User: The target is a PPOX class F420-dependent oxidoreductase from a Candidatus Bathyarchaeota archaeon.

Target sequence: METRNTTQPAGVDPPTAKLADLAAEQYLVIETYRKNGDPVRTPVWFVEHQGIIYVRTNRDTGKVKRIRRNPHVRIAPSTARGIPKSDWIEAEAIIIASEGEAKAAFSLLKTKYGIQYRLIRFIHWLQTRKDRSVALRIRI

Starting binder: MAKKKKLTPEEEKRAEAFLKVGDFPDADYEVVAELLFYEILPEKAEELLEALKAADSGDPEAIRRFLRLAKKHYRALRRELRRRLRERRRQ

Predicted starting complex, target first:
Amino acid sequence: METRNTTQPAGVDPPTAKLADLAAEQYLVIETYRKNGDPVRTPVWFVEHQGIIYVRTNRDTGKVKRIRRNPHVRIAPSTARGIPKSDWIEAEAIIIASEGEAKAAFSLLKTKYGIQYRLIRFIHWLQTRKDRSVALRIRI
Amino acid sequence: MAKKKKLTPEEEKRAEAFLKVGDFPDADYEVVAELLFYEILPEKAEELLEALKAADSGDPEAIRRFLRLAKKHYRALRRELRRRLRERRRQ
Repeated sequence: METRNTTQPAGVDPPTAKLADLAAEQYLVIETYRKNGDPVRTPVWFVEHQGIIYVRTNRDTGKVKRIRRNPHVRIAPSTARGIPKSDWIEAEAIIIASEGEAKAAFSLLKTKYGIQYRLIRFIHWLQTRKDRSVALRIRI
Repeated sequence: MAKKKKLTPEEEKRAEAFLKVGDFPDADYEVVAELLFYEILPEKAEELLEALKAADSGDPEAIRRFLRLAKKHYRALRRELRRRLRERRRQ
């Protein structure tokens, strides 16, 4: 039996390696849970920064309600349609209360997705003048 | 070259939510809008992207062109989505 690196740094190697794999991906699927435990899978834009995953979402979505009740989620890199591309990763999602942190997260998303972000945000503005966005913080 | 795909039932729900001024109970607007725009009207989506790049110069003519195209293509997307949803429901 082969033994490798028995002195594993706590909480560094597995989460950091999974975060590095995620950082280059275009989409993330988030699995949140209804009261009865049924999973709901939603594809999102996301950005990784300093070990934290940030997501911009609408505060009125079911995913936000479900996260308020149960912050335990699963995430995976995904297609735009929400089809996972790899194994699920257990994580915790929190709705960011700090306006400064939320604005920083939105700025990171703007940088990651570039001009497509700006175009889509403008199309959203044409449809509605309300900005009901919140930022999620996801830690694995 | 992107293939034209029939909307799945889930995508039909997202298209309906998009048409009702962004009521997206189980999806983020950004991903749904990107998917719908590039799948339904890819050439218009690209034209808008290029117009926005040009508008970044601050040139008033480029800005006016972007705003004009954005409104025009947004309306075209909505019209096409309504057409596809109506035809699918008849089937």

All structures and binding effects here are predicted from modelled interfaces, not measured.

Binder Y29, in helix 2, packs against target I120, I123 and H124, and hydrogen-bonds to Q127 and the backbone of I123 and H124. Suppose Y29→E were introduced. What would happen to binding?

Expert: It would probably weaken, so the starting binder remains the reference. The candidate has no reliable pose, but a charged glutamate is presumably a poor substitute for a ring lying against two isoleucines.

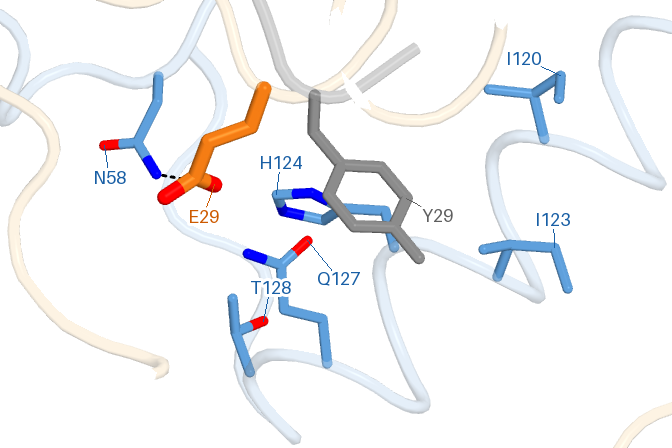
Y29→E near target I120, I123, H124 and Q127, with the old side chain gray, the new one orange and target residues blue. Each close-up shows one of several predicted models, with close polar atoms joined by dashes; the text goes by what most predictions agree on, which may be fewer bonds.

User: A70, in binder helix 4, rests against target F122. Is A70→H likely to hurt the interaction?

Expert: Yes, it likely hurts a great deal, and the mutation is dropped. No dependable pose emerges. Alanine may fit a gap too narrow for a histidine ring.

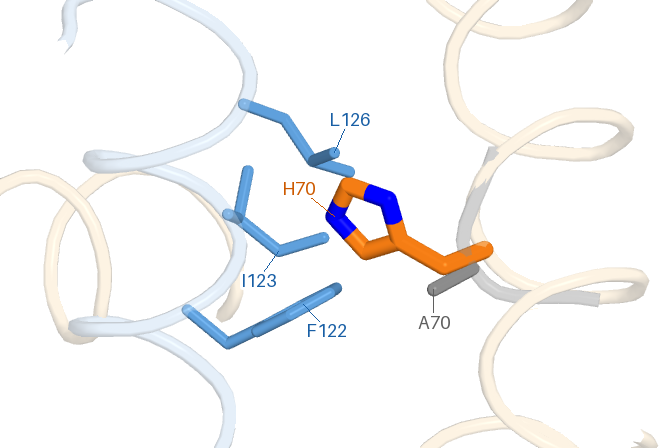
A70→H overlaid on the reference pose, near target F122, I123 and L126.

User: E30, in binder helix 2, touches target W45, I120 and R121, and forms salt bridges with R56 and R121. Could E30→D give a tighter hold?

Expert: Yes, a much tighter hold is predicted, and this candidate becomes the reference. D30 keeps both salt bridges and still lies against W45 and I120. A few contacts disappear, including binder Y29's packing on target I123, so the contacts alone don't explain the gain. Perhaps the shorter acid holds its charge between the arginines with less flexibility to lose.

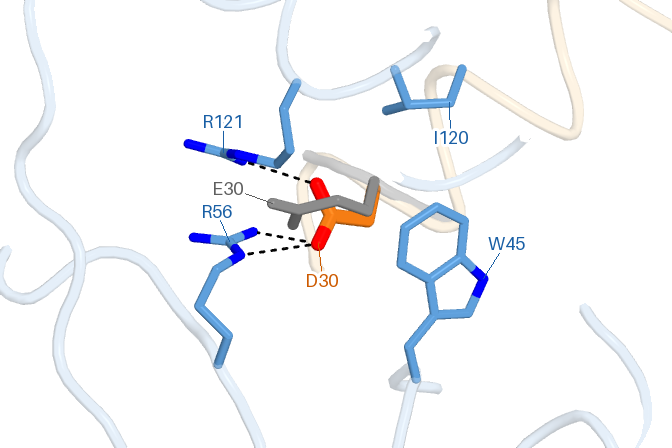
E30→D among target W45, R56, I120 and R121.

User: Y74, in binder helix 4, leans on target I123 and Q127. What would Y74→N do to binding?

Expert: It would likely improve, and N74 joins D30 in the reference. Asparagine touches the same two residues, although binder F18 and Y29 each lose a hydrogen bond. A small amide may sit more comfortably beside the target's glutamine, but the cause is unclear.

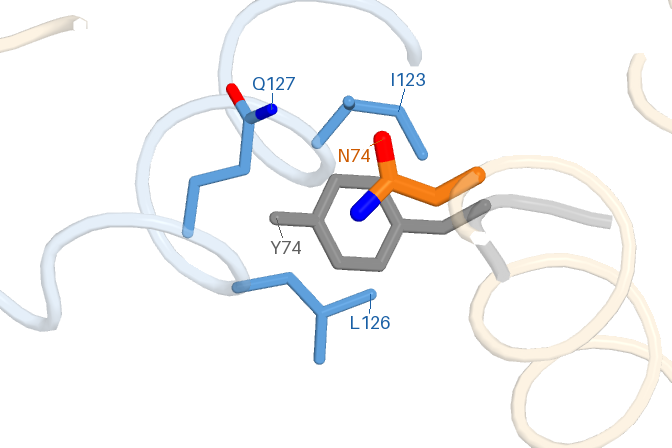
Y74→N beside target I123, L126 and Q127.

User: Binder P25, in a loop, shares a backbone hydrogen bond with target G62. Is P25→I likely to hurt?

Expert: Yes, a large loss is predicted, so proline stays. The candidate cannot be placed with confidence. Proline restricts the backbone, and may shape the loop that brings the binder's D26 and D28 to the target.

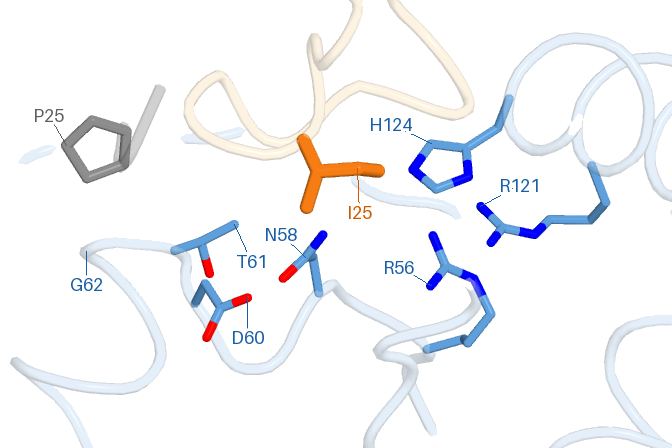
P25→I overlaid on the reference pose, near target D60, T61 and G62.

User: L52, in binder helix 3, nestles against target I115, R118 and L119. Could L52→Y tighten the hold?

Expert: No, the predicted hold is far looser, and the reference stands. There is no trustworthy pose to inspect, but a long, rigid tyrosine may not fit a spot that suits leucine's shape.

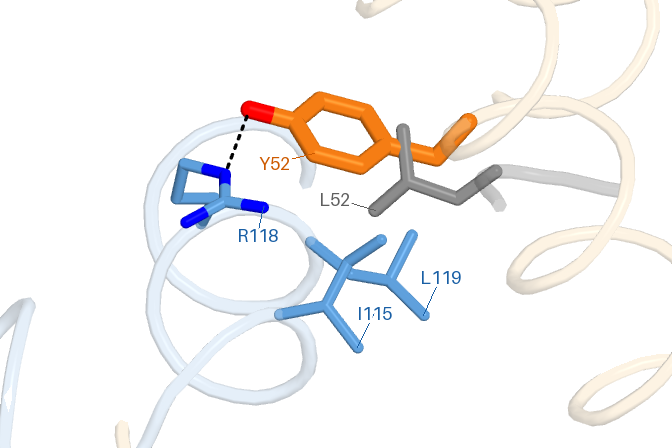
L52→Y beside target I115, R118 and L119.

User: A45, also in binder helix 3, has no consistent contact with the target. Suppose A45→Y were introduced. What would happen?

Expert: Binding would likely improve, and the reference now carries D30, N74 and Y45. The new ring reaches target L119 and I120, while binder Y38 loses touch with target Q116. Tyrosine probably covers hydrophobic surface that alanine is too short to reach.

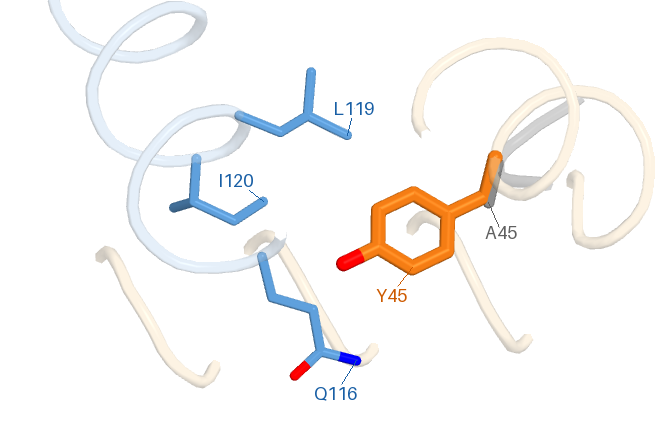
A45→Y near target Q116, L119 and I120.

User: F66, in binder helix 4, packs against target L119 and F122. Is F66→Y likely to harm the interaction?

Expert: No, it probably stays about the same, and the reference keeps F66. Tyrosine meets the same two residues, suggesting that the ring does the work and the hydroxyl adds little.

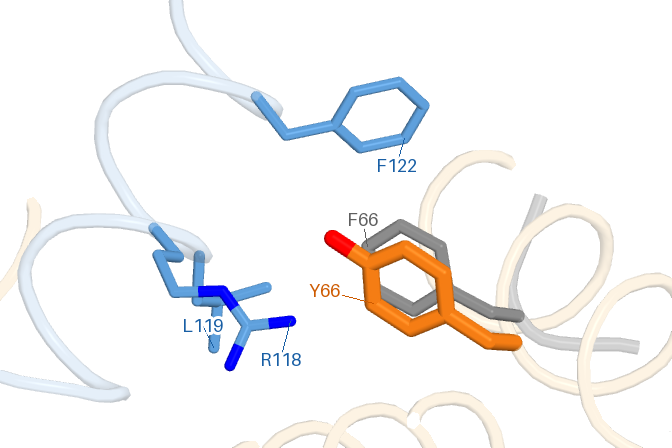
F66→Y beside target R118, L119 and F122.

User: L48, in binder helix 3, touches target L119. Could L48→F give a tighter hold?

Expert: No, a much looser one is expected, so leucine stays. Phenylalanine touches both L119 and I123 on the target, but binder N74 and R78 lose their hydrogen bonds to target Q127, and helix 1 contacts shift. The extra bulk may nudge neighbouring helices out of place, costing more than the added contact gives.

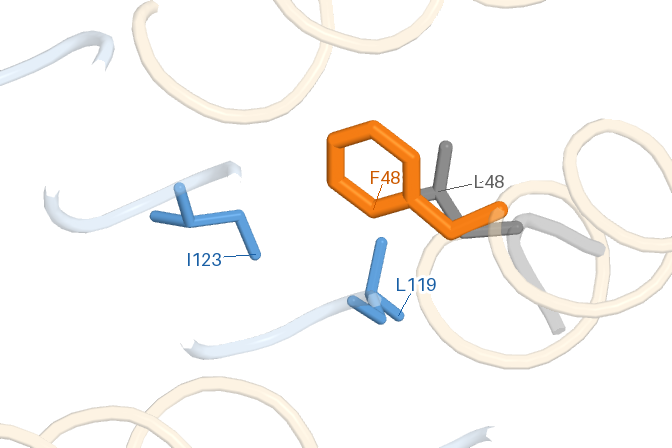
L48→F beside target L119 and I123.

User: E34, in binder helix 2, hydrogen-bonds to target Y27 and W45, and packs against both of them and I120. What would E34→Y do?

Expert: Binding would probably weaken sharply, and the candidate is set aside. Tyrosine hydrogen-bonds to target Q116 and lies against it and I120, leaving Y27 and W45 behind. Binder D28 also loses its bond to target T57. The ring apparently cannot replace a carboxylate positioned to accept hydrogen bonds from two aromatic side chains.

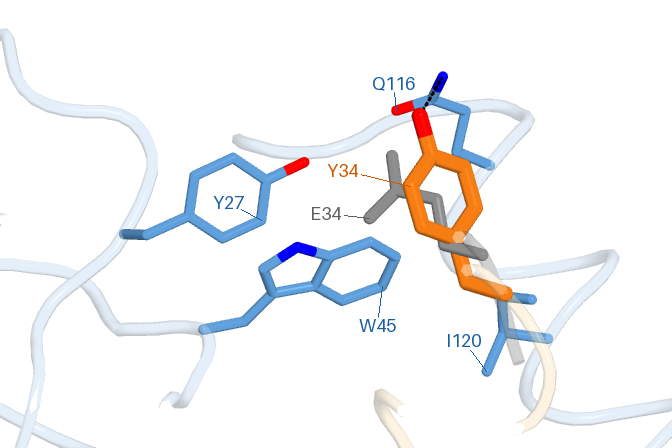
E34→Y among target Y27, W45, Q116 and I120.

User: At that same binder position, is E34→D likely to hurt the interaction?

Expert: Yes, it likely hurts badly too, so E34 remains. Aspartate hydrogen-bonds to target Y27 and Q116 and still touches W45, but loses the bond to W45 and the packing against Y27 and I120. Charge alone seems insufficient: shortening the acid is favored at position 30, whereas this site appears to need glutamate's reach.

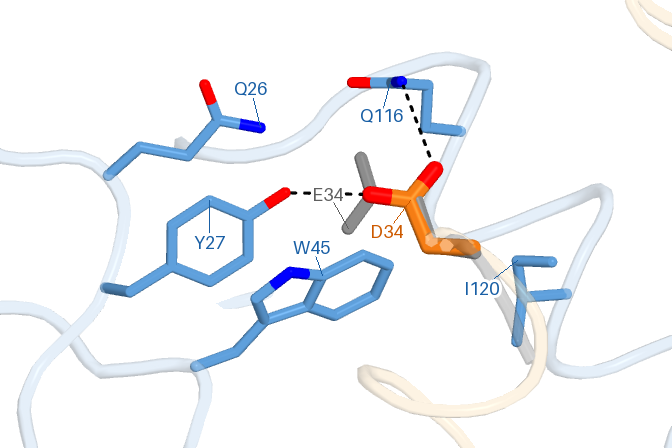
E34→D among target Y27, W45, Q116 and I120.

User: Back at binder L52, which contacts target I115, R118 and L119, could L52→A tighten the hold?

Expert: No, the modelled hold is far looser, and L52 is retained. Alanine only grazes I115, and binder L49 loses its contact with that target residue. Together with the tyrosine result, this suggests the site needs a medium-sized hydrophobic side chain.

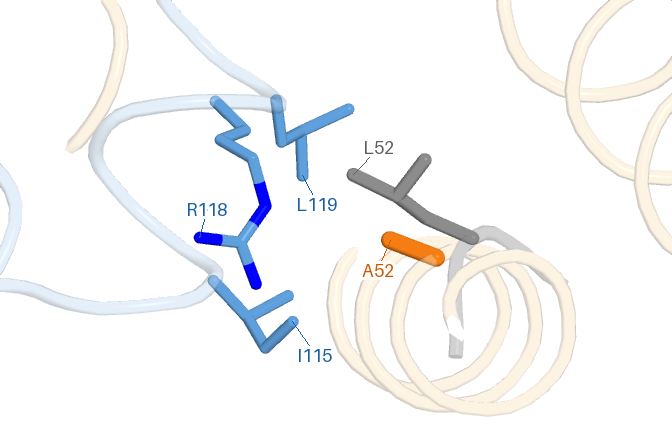
L52→A beside target I115, R118 and L119.

User: Binder D30 lies against target W45 and I120 and pairs with R56 and R121. Suppose D30→R were introduced. How would binding respond?

Expert: It would probably become much weaker, so aspartate stays. Arginine retains the packing and hydrogen-bonds to target S133 and the backbone of R56. However, it trades both salt bridges for a positive charge beside two target arginines, and that likely outweighs the new bonds.

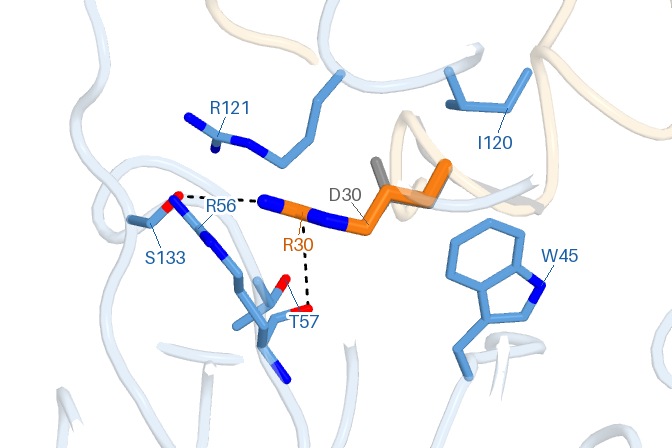
D30→R among target W45, R56, I120, R121 and S133.

User: F18, in binder helix 1, touches target I123. Is F18→Y likely to hurt?

Expert: No, the interaction probably remains similar, and the reference is unchanged. Tyrosine rests on target Q127 instead, while binder N74 loses its I123 contact and its bond to Q127. Either ring seems acceptable here.

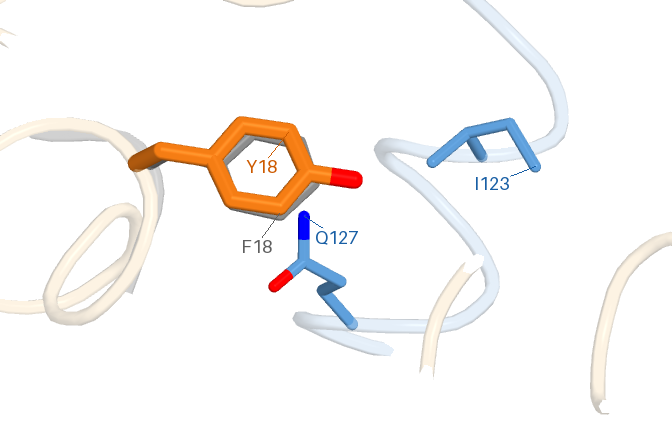
F18→Y near target I123 and Q127.

User: In the reference, binder Y29 packs against target I120, H124 and Q127, and hydrogen-bonds to Q127. Could Y29→F give a tighter hold?

Expert: No, the predicted hold stays similar, so Y29 is kept. Phenylalanine gives up the hydrogen bond but preserves the packing and adds target I123. Alongside the glutamate result, this suggests the ring matters more than its hydroxyl.

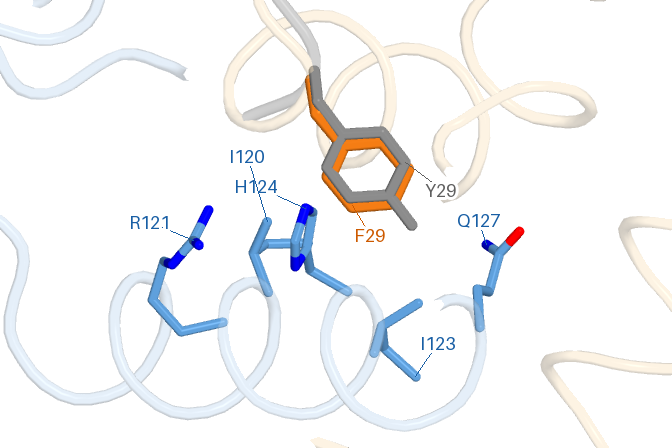
Y29→F among target I120, I123, H124 and Q127.

User: V31, in binder helix 2, is surrounded by target Y27, P43, V44, W45 and A80. What would V31→W do to binding?

Expert: It would probably weaken greatly, and valine stays. Of those five partners, tryptophan touches only P43, and binder V21 and D26 lose packing against target T128 and V40. The recess seems too small for so large a ring.

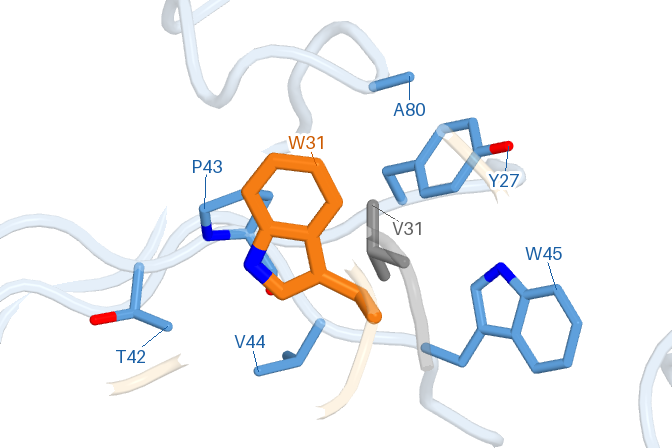
V31→W near target Y27, P43, V44, W45 and A80.

User: Which design comes out best, and what does this target want from a binder?

Expert: The best design combines E30→D, Y74→N and A45→Y. It is predicted to bind far better than the starting binder, with a confidently modelled interface.

Final binder: MAKKKKLTPEEEKRAEAFLKVGDFPDADYDVVAELLFYEILPEKYEELLEALKAADSGDPEAIRRFLRLAKKHNRALRRELRRRLRERRRQ

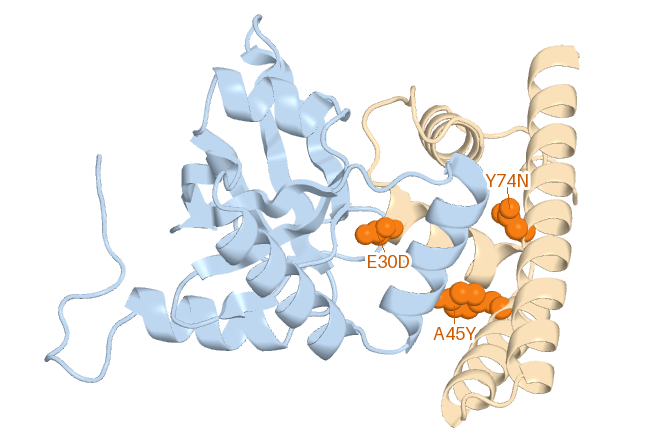
The whole final complex, with the target pale blue, the binder pale orange and side chains that differ from the start as orange spheres.

In binder helix 2, the predictions favor an aromatic ring at 29, a short acid at 30 facing target R56 and R121, a compact hydrophobic residue at 31, and glutamate at 34 to reach target Y27 and W45. In the preceding loop they favor P25, while binder D26 and D28, never varied, form salt bridges with target R34, R66 and K63.

Against the target's helical patch of I115, L119, I120, F122 and I123, they favor tyrosine at binder position 45, leucines at 48 and 52, and alanine at 70. Phenylalanine and tyrosine do about equally well at 18 and 66, and asparagine is preferred to tyrosine at 74, beside target Q127.

The predictions argue against extra bulk at binder positions 31, 48, 52 and 70, shrinking 34 or 52, tyrosine at 34, isoleucine at 25, an acid at 29 and a positive charge at 30. Among these candidates, a much larger side chain is favored only at 45, where the original leaves target surface untouched.